Reshaping a nanobody against a putative quinol monooxygenase

The starting design is a 125-residue nanobody that uses all three CDR loops to sit across a helix-and-strand surface of its target, a putative quinol monooxygenase from Cyanophyceae.

Target sequence: MTVPTMHVVARIVAQAGCEEALRSALLALVEQTRQEPGCIRYDLFQNPADSTEFVTMEEWQDEAAIATHLAGEAVQSALAKCAPLLAKSPEIISYVKISA

Starting nanobody: QVQLQESGGGLVQPGGSLRLSCAASGLTSILDVTGWFRQAPGKEREFVAMINRLLGTTDYADSVKGRFTISRDNGKNTVYLQMDSLKPEDTAVYYCAAATRFSFDSPPEDFYDSWGQGTQVTVSS

The two are predicted to dock like this:
Amino acid sequence: MTVPTMHVVARIVAQAGCEEALRSALLALVEQTRQEPGCIRYDLFQNPADSTEFVTMEEWQDEAAIATHLAGEAVQSALAKCAPLLAKSPEIISYVKISA
Amino acid sequence: QVQLQESGGGLVQPGGSLRLSCAASGLTSILDVTGWFRQAPGKEREFVAMINRLLGTTDYADSVKGRFTISRDNGKNTVYLQMDSLKPEDTAVYYCAAATRFSFDSPPEDFYDSWGQGTQVTVSS
């Protein structure tokens, strides 16, 4: 059997009034991230009932791809720009896919 | 289920050193974060240090900077707290805590999902 891909969900919450600025920064990060080797899927969602809440739903080839992404200068630069916009630290959790 | 076991606590004279260990089982994600907290009698539990597995990023409470060092043994799934230049004010029960969530920096206490039983550190002349 092949090594399973890794799935990641990140929850990012803006301070009230910072939603559009955060949205713009996250969309730019999506464009860069989709170019990375090992990025299979990287999609950004916003909660329609709470505009401050954003979620990425991600799929990565393996742990090394995730490590390269999170250690990368693009992510670190985006985090520095986004930090003053956030209500809380991003929550980044990995999951195992249990459906086909 | 994540289980954490602290060790290395004890009695030491001011100016001495101790190394605490936190052995983890059930931490299966490269995204985990491990931290040390401490609680002195009659005080609130306070942050001491943290390390994330993926990037090796560390952070420390101001009261311990330059004296304490957190590190990780990747092969043994163990996190260490080296405590040098110990003071009576460092006397506390030290707790290891972990989360199976990634954080770029020092997250708040309620970020951590799993806690050890604690190990006593006593600094007394």

Residues are numbered sequentially along each chain, not by an antibody scheme. In CDR1, S29 hydrogen-bonds to target S94, I30 rests on target E63, and L31 lies along target I92, I93 and S94. In CDR2, L54 meets target A67 and L70, and L55 meets target A71. In CDR3, R101 pairs with target E91, F102 and F104 cover a hydrophobic patch around target L70 and I92, and D105 hydrogen-bonds to target S89.

Every structure and outcome here is computed rather than measured. Each candidate adds mutations to the reference, the best nanobody so far, and is compared with it.

1. Problem: How does F104I change binding to the target? Solution: It is predicted to erode binding. The F104 ring spans target L70, V75, L79 and I92, whereas isoleucine makes no lasting contact. Though also hydrophobic, the shorter, branched side chain probably cannot reach across this patch.

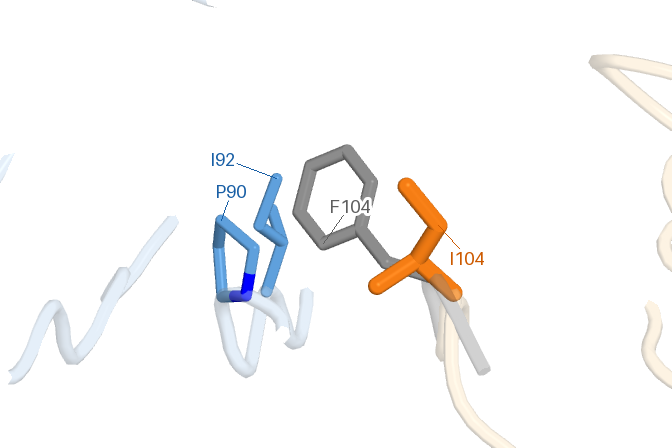
F104I near target P90 and I92, with the old binder laid onto the new pose, the old side chain gray, the new one orange and target residues blue. In every panel, a dashed line is a polar contact in that particular model; a bond that most other predictions lack is treated as absent in the text.

2. Problem: Does F104L make a better binder than the reference? Solution: No, it is predicted to be a poorer one. The model no longer places the nanobody with confidence. Leucine apparently cannot replace the broad ring face that lies against target L70, V75, L79 and I92.

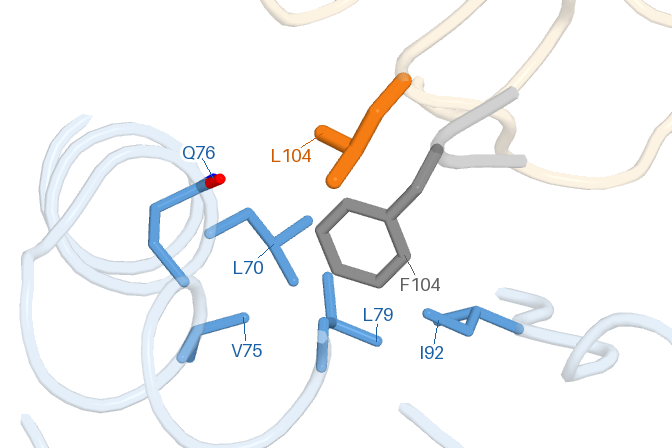
F104L with target L70, V75, Q76, L79 and I92.

3. Problem: Is R101W/F102N worse at binding the target? Solution: Yes, it is predicted to be far worse, with no reliable pose. Tryptophan cannot form R101's salt bridge to target E91, and polar asparagine replaces the ring covering target L70 and I92. Either change could be responsible.

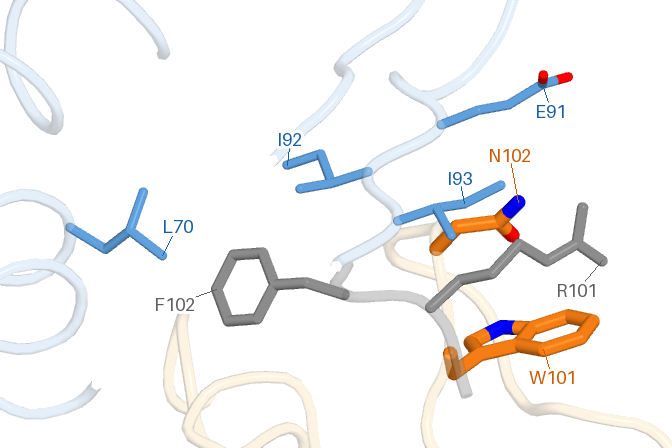
R101W/F102N with target L70, E91, I92 and I93.

4. Problem: How would binding shift with L54W/L55F? Solution: It is predicted to weaken sharply, and the pose becomes uncertain. The leucines rest on a target helix at A67, L70 and A71. Alanines let CDR2 approach closely, so two aromatic rings may be too bulky.

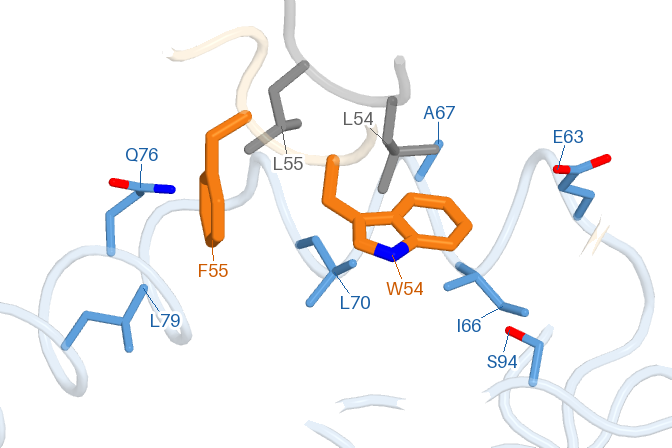
L54W/L55F with target residues including I66, A67 and L70.

5. Problem: True or false, D105N would impair recognition of the target? Solution: False, predicted recognition stays about the same. The hydrogen bond to target S89 goes, while nanobody L55 picks up contact with target L70. That bond seems dispensable here, but nothing improves, so D105 stays.

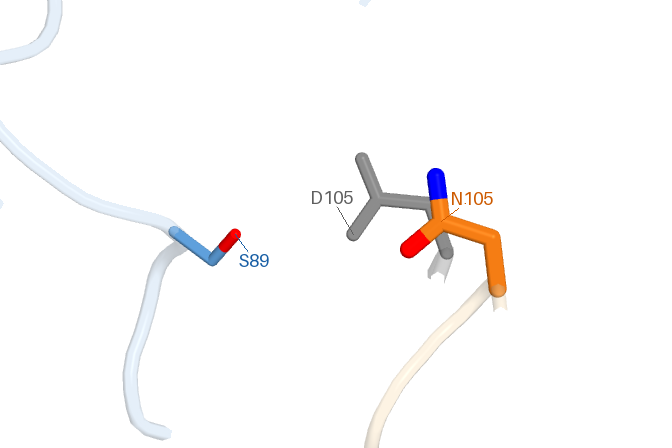
D105N with target S89.

6. Problem: Does L54F make the nanobody stickier? Solution: No, it is predicted to be less sticky, without a dependable pose. Leucine fits against target A67 and L70. Both aromatic substitutions tried here accompany a decline, which suggests limited room beside the helix.

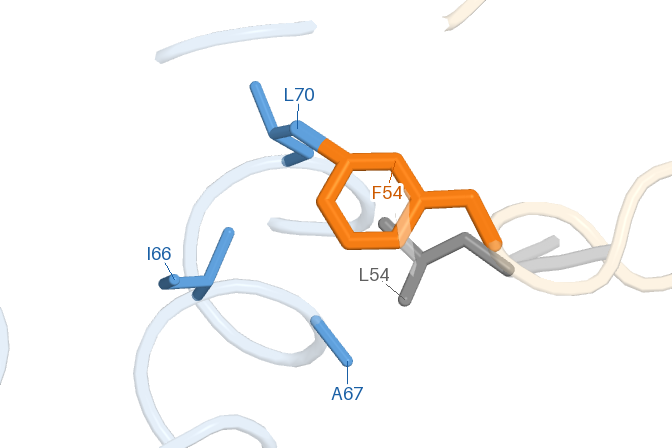
L54F with target I66, A67 and L70.

7. Problem: What does F104D do to binding? Solution: It is predicted to erode binding severely, leaving no convincing pose. Aspartate removes the ring and offers a charge to target L70, V75, L79 and I92, none of which can compensate it. That may explain why it fares worse than the hydrophobic replacements.

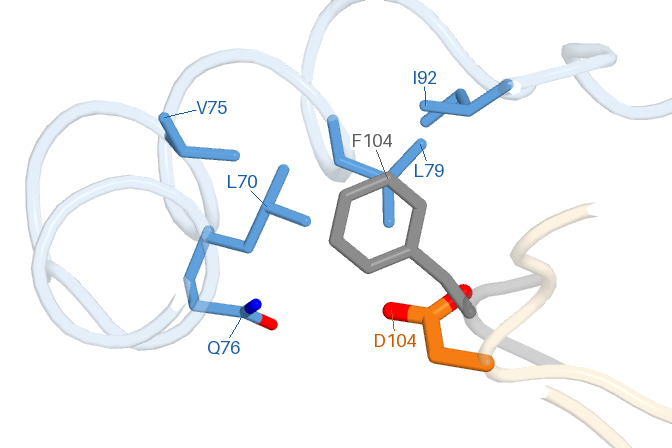
F104D laid onto the earlier design's pose, with target L70, V75, Q76, L79 and I92.

8. Problem: Is I30V/F104L a better binder than the reference? Solution: No, it is predicted to be poorer, and its placement is unclear. Valine shortens the side chain touching target E63, while leucine replaces the ring on the hydrophobic patch. F104L is already unfavorable alone, so this says little about I30V.

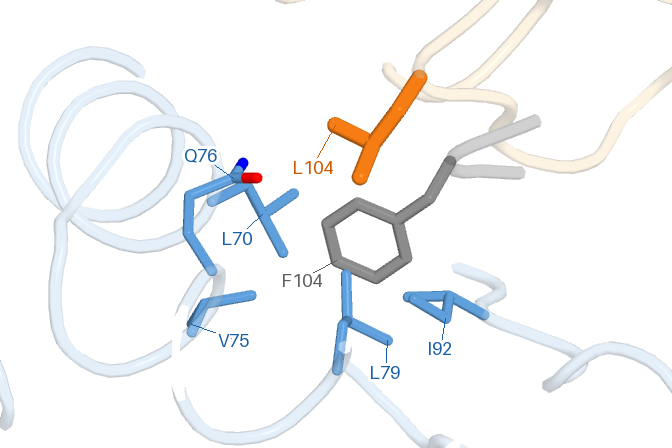
F104L with target L70, V75, Q76, L79 and I92.

9. Problem: Is the L31N variant worse at binding? Solution: Yes, far worse in the prediction, which settles on no clear pose. L31 lies along target I92, I93 and S94. Asparagine is similar in size but polar, so this strand probably needs a hydrophobic partner.

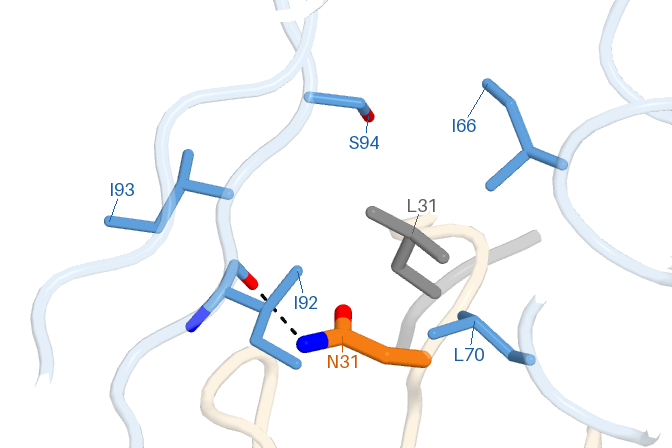
L31N with target I66, L70, I92, I93 and S94.

10. Problem: How would binding shift with F102S? Solution: It is expected to weaken. Serine keeps the backbone-to-backbone hydrogen bond with target I92 but loses the ring's packing against target L70 and I92. The pose moves: nanobody R53 pairs with target E63 and L55 reaches target L70, while CDR1 loses contacts with target E63, I93 and S94. The ring seems to help position the whole nanobody.

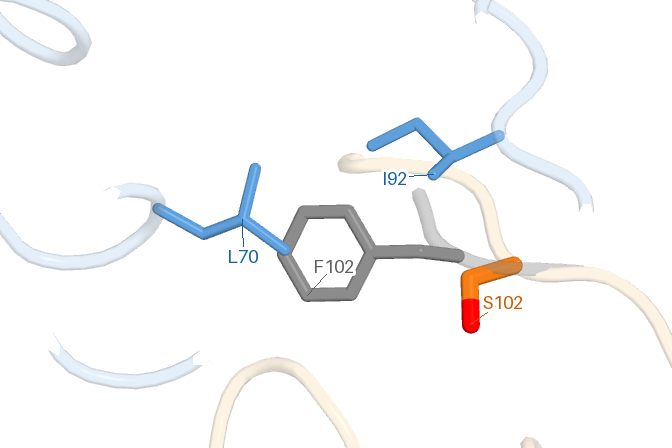
F102S with target L70 and I92.

11. Problem: True or false, L31V/F102V would impair recognition? Solution: True, predicted recognition is badly impaired, and no trustworthy pose emerges. Both original side chains press on target I92. Shrinking them together probably leaves the center of the interface underfilled, though their shares cannot be separated.

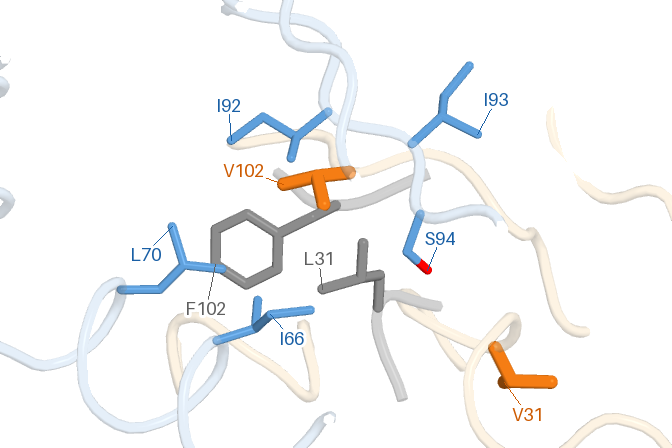
L31V/F102V with target I66, L70, I92, I93 and S94.

12. Problem: Does R101K make the nanobody stickier? Solution: Yes, it is predicted to be stickier. Lysine keeps both the salt bridge to target E91 and the packing on target I93, and nanobody L54 gains contact with target I66. The slimmer cation may let the loops settle more closely. This candidate becomes the reference.

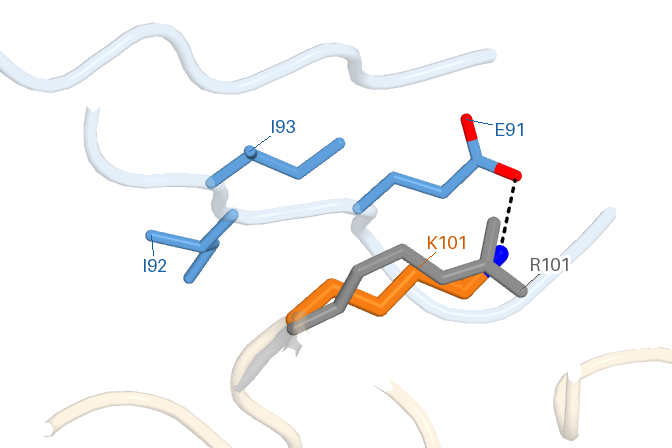
R101K with target E91, I92 and I93.

13. Problem: How does I30S/T100R change binding? Solution: It leaves predicted binding about as is. In the reference, I30 touches target M6 and E63; serine gives up M6 but adds a hydrogen bond to E63. Position 100 only grazes target I93 either way, and nanobody F104 loses contact with target I92. Gains and losses may cancel, and neither mutation is kept.

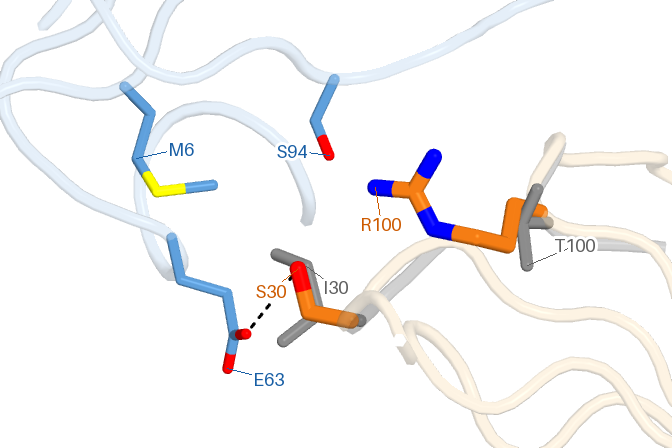
I30S/T100R with target M6, E63 and S94.

14. Problem: Is the A99T variant a better binder than the reference? Solution: No, it is predicted to be poorer. Neither alanine nor threonine has a persistent target contact, so contacts do not explain this. The branched side chain might disturb the base of CDR3.

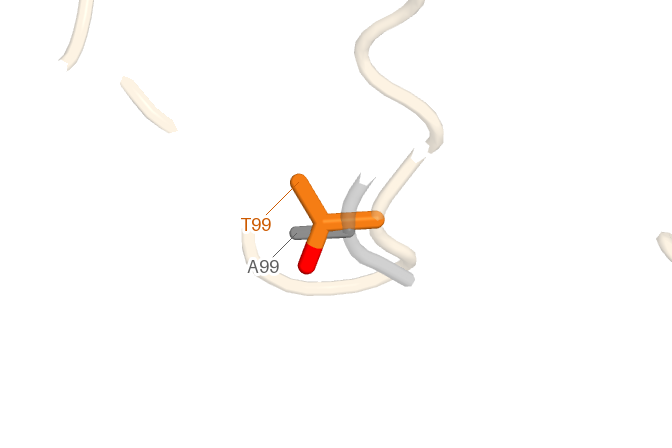
A99T, with no target residue close enough to be drawn.

15. Problem: Is T100R/P107R worse at binding? Solution: No, it is predicted to be better. R100 merely brushes target I93, as threonine does, and position 107 stays clear of the target. Between them, however, nanobody S103 gains hydrogen bonds to target S89 and the backbone of target P90, and F104's backbone bonds to target S89. CDR3 may be adopting a better shape. Neither mutation is tested alone, and both enter the reference.

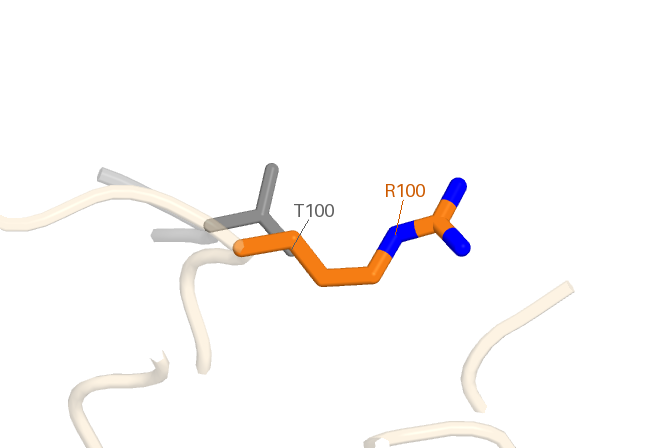
T100R, with no target residue close enough to be drawn.

16. Problem: How would binding shift with I30H/F102V? Solution: It is expected to weaken. Histidine hydrogen-bonds to target E63 but leaves target M6, while valine holds target I92 but loses target L70. Nanobody L54 trades target L70 for E63, L55 leaves target A71, and F104 gains target P90. Thinner coverage of the helix is a plausible cause, though neither mutation is isolated.

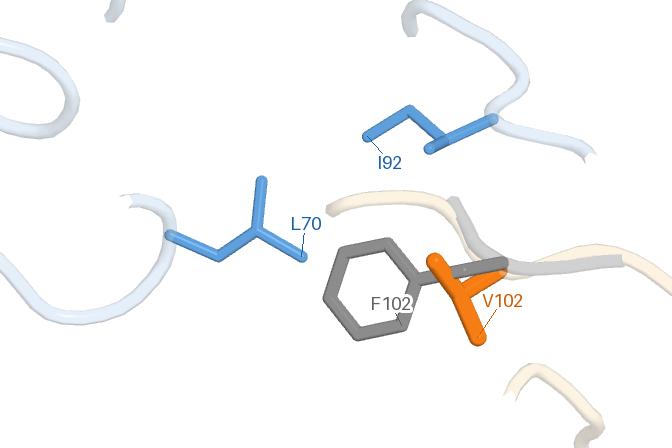
F102V with target L70 and I92.

17. Problem: True or false, A99T would impair recognition in the current reference? Solution: True, predicted recognition is again impaired. Position 99 still makes no stable target contact. Seeing this in two backgrounds suggests that alanine suits the loop's own structure better.

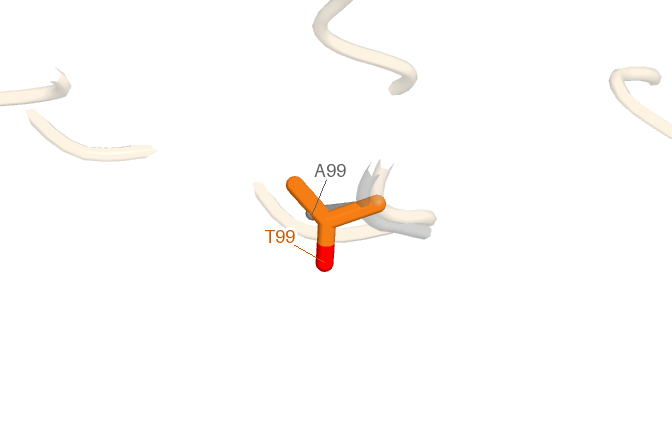
A99T, with no target residue near enough to show.

18. Problem: Does K101T/F102W make the nanobody stickier? Solution: No, it is predicted to be much less sticky, with an unresolved pose. Threonine cannot form the salt bridge to target E91, and tryptophan may overfill the space by target L70 and I92. The two effects cannot be told apart.

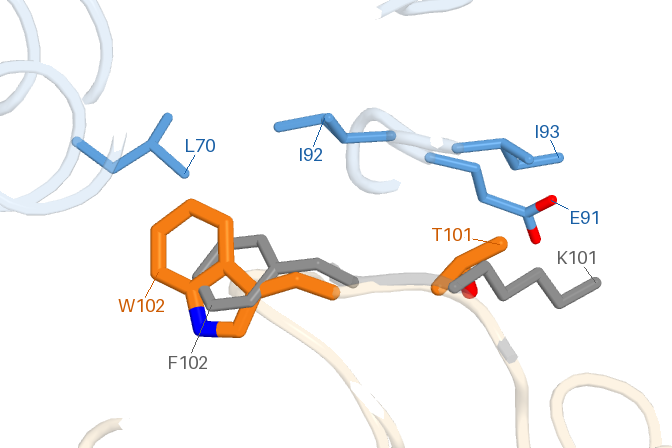
K101T/F102W laid onto the earlier design's pose, with target L70, E91, I92 and I93.

19. Problem: What does I30P do to binding? Solution: It is predicted to boost binding. Proline keeps isoleucine's contacts with target M6 and E63, while nanobody L54 loses target L70, so contacts do not explain the gain. Proline may stiffen CDR1 in a useful shape. This candidate becomes the reference.

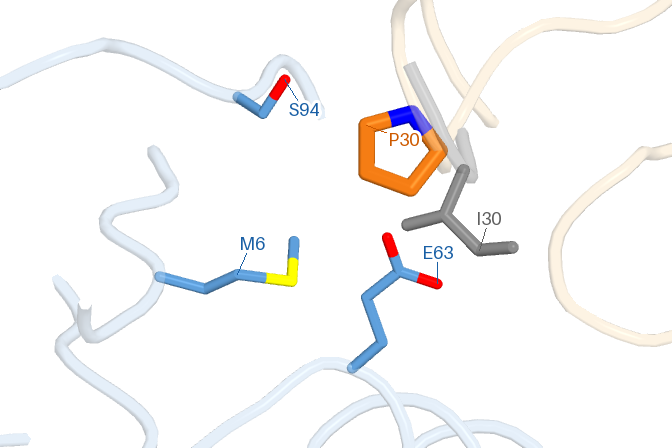
I30P with target M6, E63 and S94.

The best design overall carries I30P/T100R/R101K/P107R. It has a confidently modelled interface and is predicted to bind far better than the starting nanobody.

Final nanobody: QVQLQESGGGLVQPGGSLRLSCAASGLTSPLDVTGWFRQAPGKEREFVAMINRLLGTTDYADSVKGRFTISRDNGKNTVYLQMDSLKPEDTAVYYCAAARKFSFDSRPEDFYDSWGQGTQVTVSS

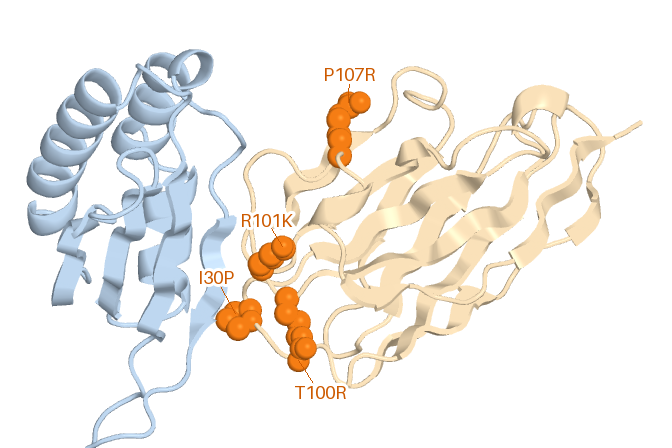
The whole final complex, with the target pale blue, the nanobody pale orange and side chains that differ from the start as orange spheres.

So what does this target want? The predictions favor a closely fitted hydrophobic center: nanobody L31 along target I92 to S94, F102 over target L70 and I92, and F104 against target V75 and L79. In CDR2, they favor leucines at 54 and 55 against the helix carrying target A67 and A71.

Around that center, they favor a positive charge at nanobody position 101 facing target E91, with lysine ahead of arginine, and proline at 30 against target M6 and E63. The paired arginines at 100 and 107 come with hydrogen bonds from CDR3 to target S89 and P90, while D105 appears more forgiving.

The predictions argue against shrinking either CDR3 phenylalanine, putting polar side chains at 31, 102 or 104, crowding CDR2 with aromatics, and placing threonine at 99. They favor keeping the hydrophobic anchors and refining the loops that hold them.